User: The target is a discoidin domain-containing protein from Schizophora, and the binder is a 72-residue minibinder.
Target sequence: GIISYSIPKGVQRGIEIDLSDKSYDGHEDDERYVEGLGQLVDGQKGKDNFRLDQGFGKGYEWVGWRNDTPNLLGRPIEITFEFDGVRNFSAVIIHTSNMFIKDVQVFVRAKVFFSIGGRQYIGEPVQFSYMPDTMLDHARDVTIKLHHRLGRYLQLHLYFAARWLMLSEITFISGKNGGKRNRT
Starting binder, the first template: NRRRRRREELEELIEAFYELLDIFVDVYEELVEAIRSGASNEEIEALAEYLLSAVEAIFQAYEEIIEELRRQ

This is the structural model for those sequences.
Amino acid sequence: GIISYSIPKGVQRGIEIDLSDKSYDGHEDDERYVEGLGQLVDGQKGKDNFRLDQGFGKGYEWVGWRNDTPNLLGRPIEITFEFDGVRNFSAVIIHTSNMFIKDVQVFVRAKVFFSIGGRQYIGEPVQFSYMPDTMLDHARDVTIKLHHRLGRYLQLHLYFAARWLMLSEITFISGKNGGKRNRT
Amino acid sequence: NRRRRRREELEELIEAFYELLDIFVDVYEELVEAIRSGASNEEIEALAEYLLSAVEAIFQAYEEIIEELRRQ
Repeated sequence: GIISYSIPKGVQRGIEIDLSDKSYDGHEDDERYVEGLGQLVDGQKGKDNFRLDQGFGKGYEWVGWRNDTPNLLGRPIEITFEFDGVRNFSAVIIHTSNMFIKDVQVFVRAKVFFSIGGRQYIGEPVQFSYMPDTMLDHARDVTIKLHHRLGRYLQLHLYFAARWLMLSEITFISGKNGGKRNRT
Repeated sequence: NRRRRRREELEELIEAFYELLDIFVDVYEELVEAIRSGASNEEIEALAEYLLSAVEAIFQAYEEIIEELRRQ
């Protein structure tokens, strides 16, 4: 399974919506959450209308970022996952919000990098492009095939299509020791 | 503490390297058996893709080990 993930600190949207991954149980280092787990792997998907999400009383299911935050300006959102061993990755499924009129869109592009020790990501990433949806305001699963790539660490780069990028769950289809498939 | 942490990181990389070698051998044997037994082209191509992934991961682990040794 997943040992930890690292994300840039989530932000607040207005006064009422806390997209900071409030349940994250790690700590902060240099504007990033590190060495913990939170809402992105808790098995709970956010609602189609993110403004109605109540987060089971523990905060919002959605974690979100703005493209004009100074440390993110012109850069993708980088999410790093650490696994309990070398894994064979078939796919990653990302539950993400699309509400065009509220300036929230699925990422326009993604890159997925793989590593063994987590310090260097040497190989070519898996690349993925998403056709913008300006019509339907609902959350959806986006599946990226990972082609049996092997790694103990995985770094996901998600490129903004709009002002806001919001995620509620990330699930890996993978196997441990070359055979087993597990969902995170 | 710093010396122990660095040793643990190197040991973990070496352990992963050996695990990847085992994966390579296992996938190689599956590929050979799939070819010998007349498996579908899709099955053979998937195994070949997986074998390539194992080779790439072995190279990555090797490079990470070398870099870690330079840091020690």
Every verdict on binding here comes from a computed judgment of the interface, and the structures are modelled too; nothing has been measured. The first mutant carries Glu9→Tyr and Glu12→Met on helix 1 and Tyr50→Leu on helix 2. How does it do?

Expert: It comes out ahead of the starting design in the prediction and becomes the new template. Glu9 and Glu12 make salt bridges with the target's Arg119 and Arg152. Tyr9 instead packs on Arg119 and Gly117 and hydrogen-bonds to the backbone of Gly117, while Met12 lies against Arg152 and Tyr153. Tyr50 touches the target's Asn88, His148 and Leu150 and hydrogen-bonds to the backbone of Gly178; Leu50 keeps only Leu150. Perhaps the larger, less polar side chains at 9 and 12 cover the arginines well enough to replace the lost charge pairs, but the three mutations can't be credited separately.

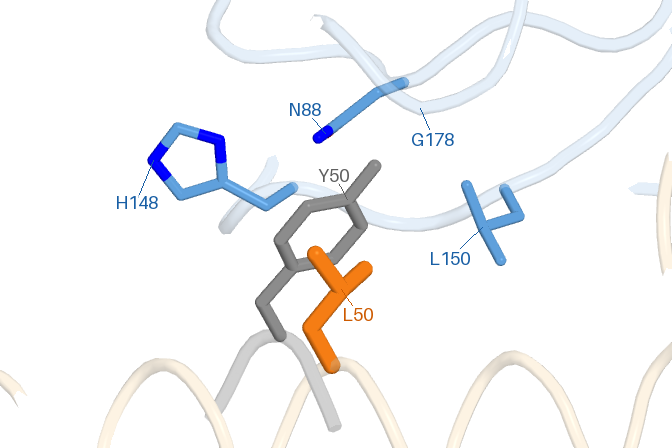
Tyr50→Leu in close-up, with the old side chain in gray, the new one in orange and the target's Asn88, His148, Leu150 and Gly178 in blue. The close-ups each come from a single predicted structure, whose polar contacts are dashed; the text follows the consensus of the predictions, so the two can differ.

User: Next come Leu20→Phe on helix 1, and Glu56→Val and Gln60→Asn on helix 2. What happens?

Expert: This mutant falls far behind in the prediction, so the template stays. In the template, the side chain of Gln60 hydrogen-bonds to the backbone of the target's Ile116 and Gln120 and rests on Ile122. Asn60 has only marginal contact with the target. Phe20 keeps Val86 and Ile116 and adds Leu150, and Val56 moves onto Arg149, yet the whole binder shifts in its modelled position. Asparagine is shorter than glutamine, which may cost those hydrogen bonds, though the other two mutations could share the blame.

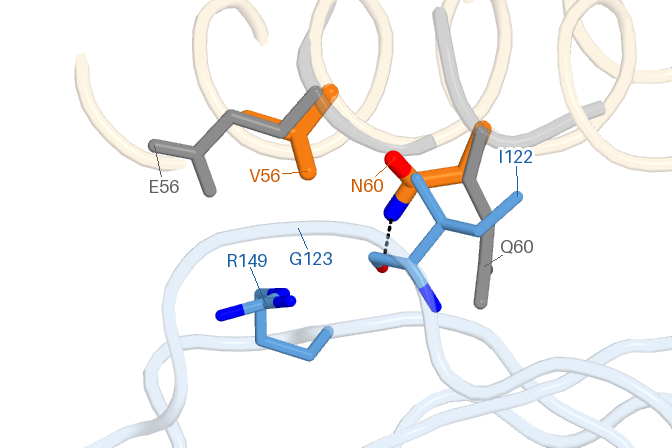
Gln60→Asn and Glu56→Val, with the old binder laid onto the new pose, near the target's Ile122, Gly123 and Arg149.

User: What about Arg5→Phe, Leu20→Tyr and Asp26→Gln, all on helix 1?

Expert: Far behind again in the prediction, and the model can't place this mutant reliably, so only the template's contacts are informative. There, Arg5 has no lasting contact, Leu20 sits on the target's Val86 and Ile116, and Asp26 forms a salt bridge with Lys180. Glutamine carries no charge and can't keep that salt bridge, while tyrosine brings a polar hydroxyl to a greasy spot. Either may contribute; the trio doesn't say which.

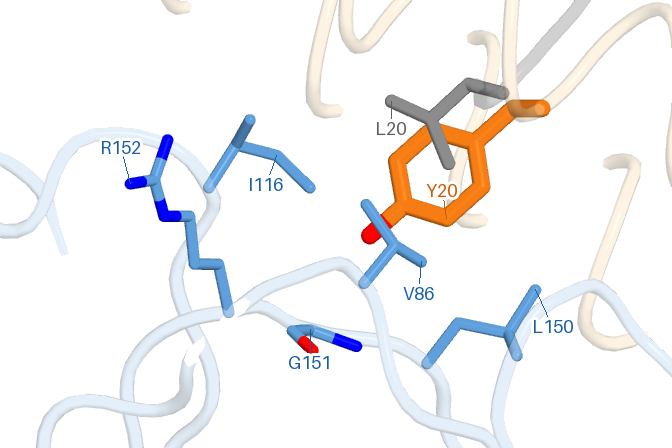
Leu20→Tyr in close-up, with the target's Val86, Ile116, Leu150, Gly151 and Arg152.

User: Now Ile23→Tyr on helix 1 with Leu50→Phe on helix 2?

Expert: The pair comes out level with the template in the prediction and isn't carried forward. Ile23 packs on the target's Val86 and Gly178; Tyr23 trades them for Leu150 and Asn177, plus a hydrogen bond to Asn88. Phe50 leaves Leu150 for His148. The contacts are exchanged rather than simply gained, which fits a result with no clear change.

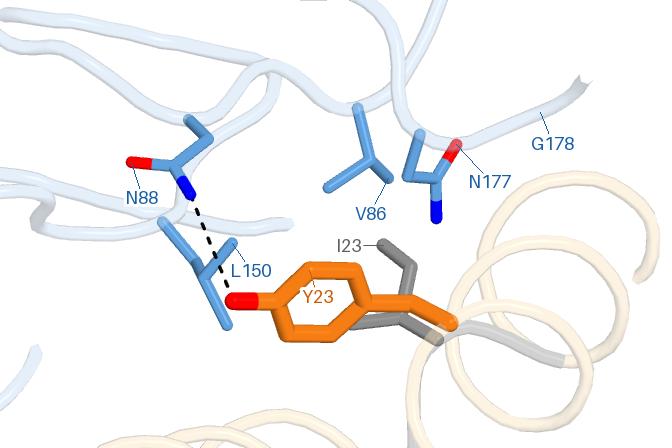
Ile23→Tyr in close-up, with the target's Val86, Asn88, Leu150, Asn177 and Gly178.

User: And Tyr9→His and Glu19→Leu on helix 1, with Ala57→Ile on helix 2?

Expert: Far behind in the prediction, again without a trustworthy pose. In the template, Tyr9 covers the target's Gly117 and Arg119, Glu19 hydrogen-bonds to the backbone of Val86, and Ala57 packs on Ile116. Isoleucine is much bulkier than alanine and may not fit where Ala57 lies close to the target. Still, the loss belongs to all three mutations together.

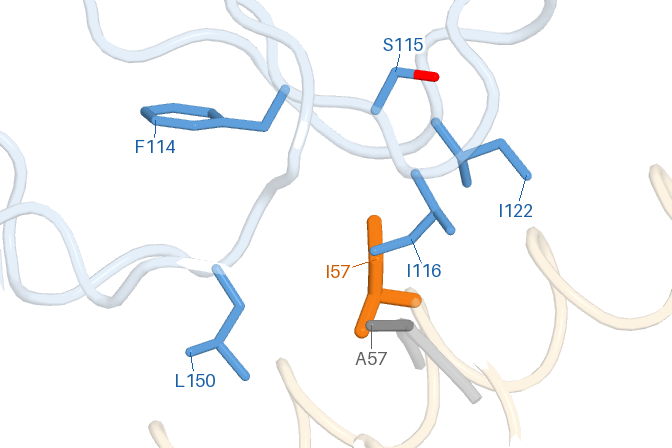
Ala57→Ile in close-up, with the target's Phe114, Ser115, Ile116, Ile122 and Leu150.

User: Take a single mutation, Arg6→Glu, near the start of helix 1. Does reversing the charge matter?

Expert: Hardly: the mutant is level with the template in the prediction, and the template stays. Neither Arg6 nor Glu6 has a steady contact with the target. Some contacts elsewhere come and go, including a gain for Leu13 on the target's Ile116 and a loss for Ile23 on Val86, with no clear net effect. The position seems to lie outside the working interface.

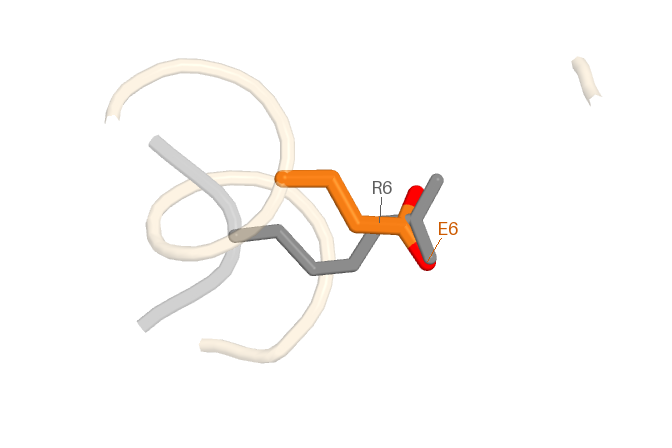
Arg6→Glu in close-up, with no target residue close enough to be drawn.

User: Glu67→His, on helix 2?

Expert: Also level in the prediction. Glu67 hydrogen-bonds to the target's Gln120, and His67 has no steady contact at all. That hydrogen bond therefore appears to add little to the predicted binding.

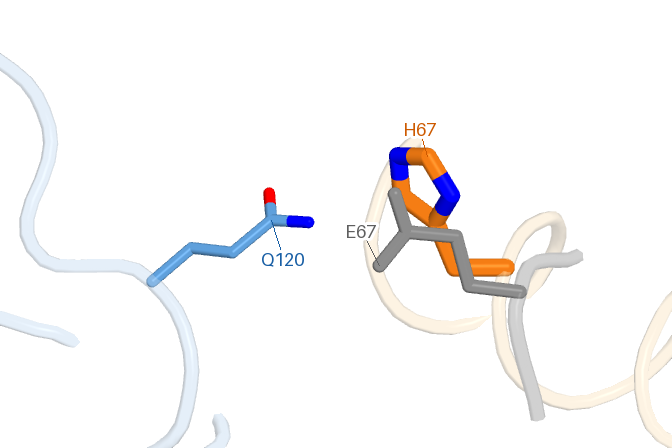
Glu67→His in close-up, with the target's Gln120.

User: One residue along, Glu68→Arg?

Expert: That one comes out behind in the prediction. Glu68 forms a salt bridge with the target's Arg119, whereas Arg68 puts a second positive charge beside it. Attraction turning into repulsion is the likely reason, and because this mutation stands alone, the drop can be assigned to it.

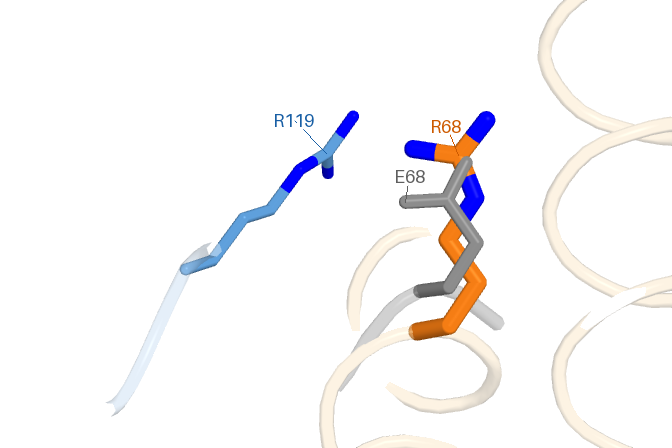
Glu68→Arg in close-up, with the target's Arg119.

User: Then Leu20→Met on helix 1 together with Gln60→Tyr on helix 2?

Expert: The mutant lands far behind in the prediction. Met20 holds the target's Val86 and Ile116 and even gains Leu150, so its contacts don't explain the fall. Tyr60 still packs on Ile122 but loses the hydrogen bonds Gln60 makes to the backbone of Ile116 and Gln120. Losing that amide is a plausible cause, though the pair leaves it unproven.

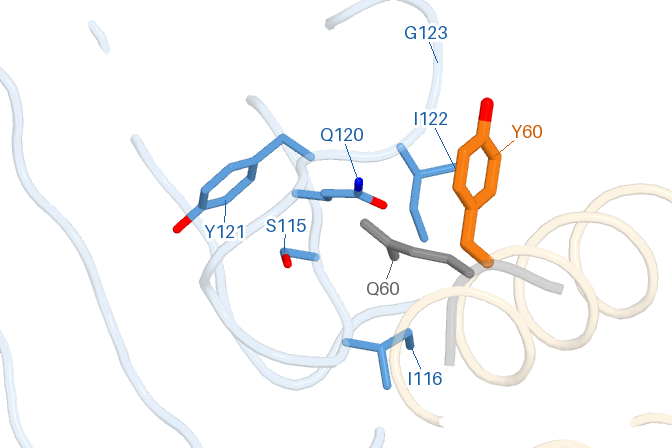
Gln60→Tyr in close-up, with the target's Ser115, Ile116, Gln120, Tyr121, Ile122 and Gly123.

User: Glu30→Asp, toward the end of helix 1?

Expert: Level with the template in the prediction. Neither side chain has a steady contact with the target, and the charge is the same, so little is expected to change.

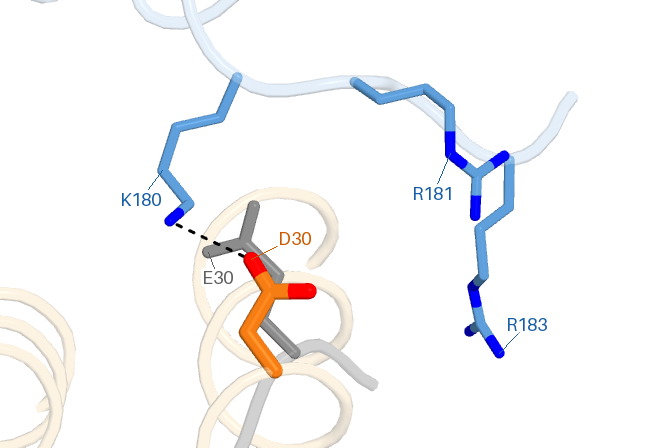
Glu30→Asp in close-up, with the target's Lys180, Arg181 and Arg183.

User: Leu20→Gln and Ile23→Leu on helix 1, plus Ala61→Leu on helix 2?

Expert: Far behind in the prediction, with no dependable pose. The template sets Leu20 on the target's Val86 and Ile116, Ile23 on Val86 and Gly178, and Ala61 on Ile116. Gln20 would bring a polar amide to an apolar patch, and Leu61 would add bulk where the template has a small alanine. Both are reasonable suspects, but neither is tested alone.

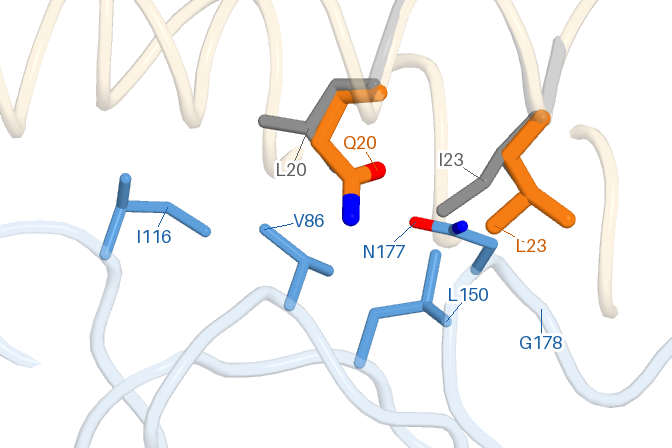
Leu20→Gln and Ile23→Leu, laid onto the earlier design's pose, with the target's Val86, Ile116, Leu150, Asn177 and Gly178.

User: Met12→Asp with Ala16→Met, neighbors on helix 1?

Expert: Behind in the prediction. Asp12 exchanges Met12's packing on the target's Arg152 and Tyr153 for a salt bridge with Arg152, and Met16 reaches Ile116 and Arg152, where Ala16 makes only marginal contact. Those look like fair trades, and the contacts don't really explain the drop. At the least, a salt bridge to Arg152 doesn't guarantee a gain.

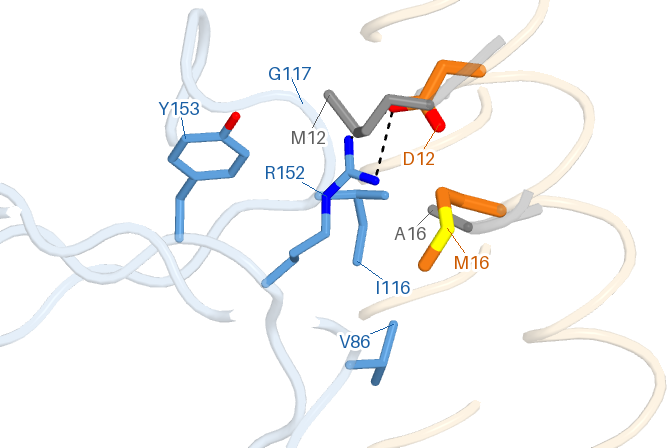
Met12→Asp and Ala16→Met in close-up, with the target's Val86, Ile116, Gly117, Arg152 and Tyr153.

User: What if Met12 stays and only Ala16→Asp is made?

Expert: This mutant comes out ahead in the prediction and becomes the new template. Ala16 scarcely reaches the target; Asp16 forms a salt bridge with Arg152 and packs on Val86 and Ile116, while Met12 still lies on Arg152. Opposite charges meeting at the edge of an apolar patch probably account for the gain, which belongs to this one mutation.

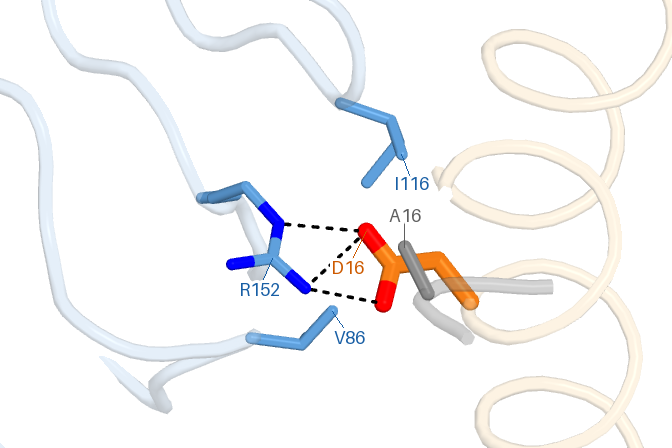
Ala16→Asp in close-up, with the target's Val86, Ile116 and Arg152.

User: On that template, Glu49→Asn at the start of helix 2?

Expert: It comes out behind in the prediction. Glu49 packs on the target's His147, and the shorter, uncharged Asn49 has no steady contact. Nearby, Ser53 loses its hydrogen bond to the backbone of His148 and Glu56 its salt bridge with Arg149. The mutation is alone, so the drop is its own, perhaps partly through those neighbors.

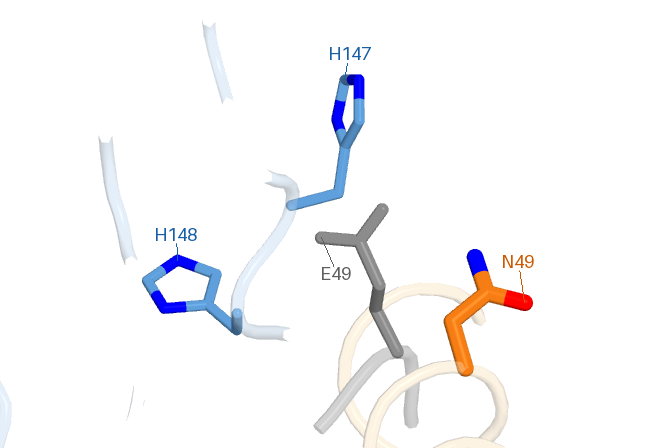
Glu49→Asn in close-up, with the target's His147 and His148.

User: Glu63→Lys, further along helix 2?

Expert: Level in the prediction, so the template stays. Glu63 and Lys63 both pack on the target's Ile122. Contact with an uncharged isoleucine may depend little on the sign of the charge.

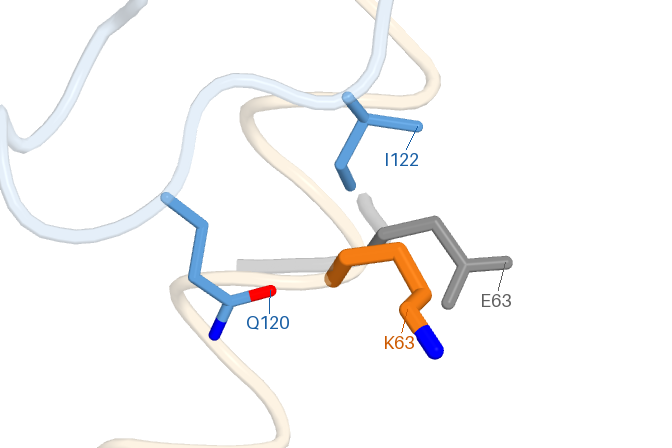
Glu63→Lys in close-up, with the target's Gln120 and Ile122.

User: The same position again, Glu63→Tyr, now with Phe24→Tyr on helix 1?

Expert: The pair comes out ahead in the prediction and is the new template. Tyr63 packs on the target's Ile122 as Glu63 does, but with an aromatic ring, which suits an apolar partner better than a carboxylate. Position 24 has no steady target contact before or after. That points toward Tyr63, without proving it. The gain comes even though Gln60 loses its packing on Ile116 and Ile122, and Glu64 its hydrogen bond to Ser115.

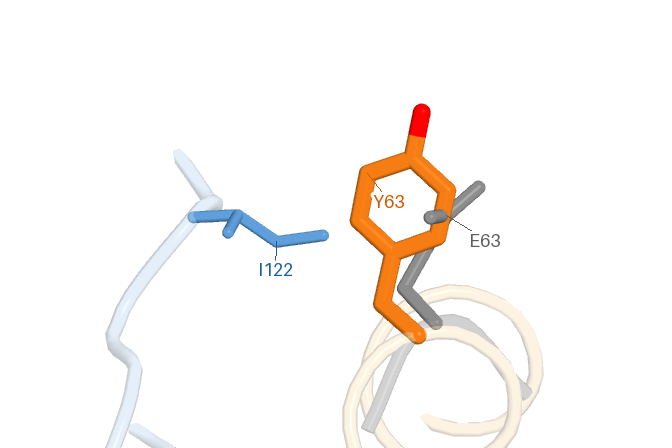
Glu63→Tyr in close-up, with the target's Ile122.

User: Met12→Trp and Ile23→Tyr on helix 1?

Expert: Far behind in the prediction, and the pose can't be trusted. The template has Met12 on the target's Arg152 and Ile23 on Gly178. Tyr23 comes out level earlier, beside Phe50 and on another template, so it isn't always harmful. Trp12 may be too bulky, but the pair doesn't settle it.

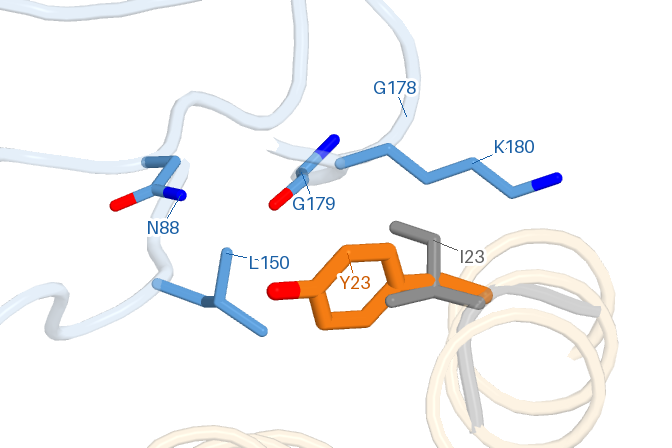
Ile23→Tyr, laid onto the earlier design's pose, with the target's Asn88, Leu150, Gly178, Gly179 and Lys180.

User: And Arg6→Glu once more, this time with Glu19→Ile?

Expert: Level with the template in the prediction. Position 6 again has no steady contact, and position 19 only grazes the target, with Glu19 near Val86 and Ile19 near Asn177. Ile23 loses its packing on Gly178, at no visible cost.

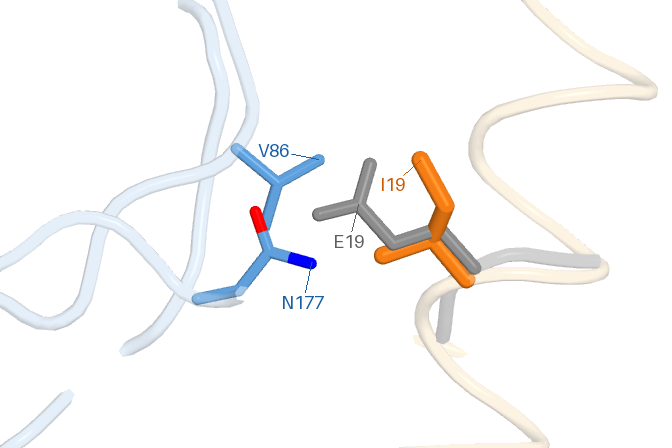
Glu19→Ile in close-up, with the target's Val86 and Asn177.

User: So which design is the best overall?

Expert: The mutant that added Tyr24 and Tyr63. It also carries Tyr9, Met12, Asp16 and Leu50, and comes out far ahead of the starting design in the prediction, with a confidently modelled interface.
Final binder: NRRRRRREYLEMLIEDFYELLDIYVDVYEELVEAIRSGASNEEIEALAELLLSAVEAIFQAYYEIIEELRRQ

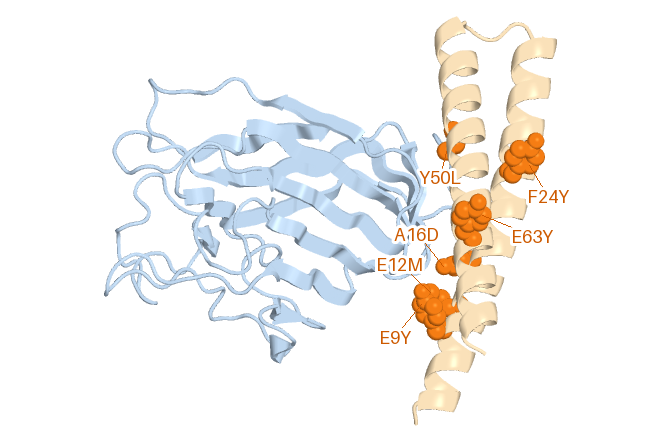
The whole final complex, with the target in pale blue, the binder in pale orange and the side chains that differ from the start as orange spheres.

User: What does this target want from a binder?

Expert: The predictions favor an apolar center with charge and hydrogen bonds around it. Leu13, Leu20, Ala57 and Ala61 cover the target's Ile116 and Leu150. Leucine looks best kept at 20: Phe, Tyr, Met and Gln all fall far behind there, though always with other mutations. Small residues seem wise at 57 and 61, where the bulkier ones tried appear only in failing trios. At 63, an aromatic ring on Ile122 is favored, with some doubt because Tyr24 arrives alongside it.

The rim of the site is rich in positive charge. Asp16 facing Arg152 and Glu68 facing Arg119 have the clearest support, each from a mutation made alone. Asp26 to Lys180 and Glu56 to Arg149 fit the same pattern, with less direct evidence. Tyr9 and Met12 cover Arg119 and Arg152 with larger surfaces, and Glu49 is worth keeping against His147.

Gln60, Glu64 and Ser53 reach the target's backbone through their side chains. Neither Asn nor Tyr replaces Gln60 successfully, though Leu20 changes both times too.

What the predictions advise against is positive charge beside Arg119, a shortened side chain at 49, and polar or oversized groups pushed into the apolar center. Positions 6, 30 and 67 tolerate the changes tried, so they offer freedom but little predicted gain.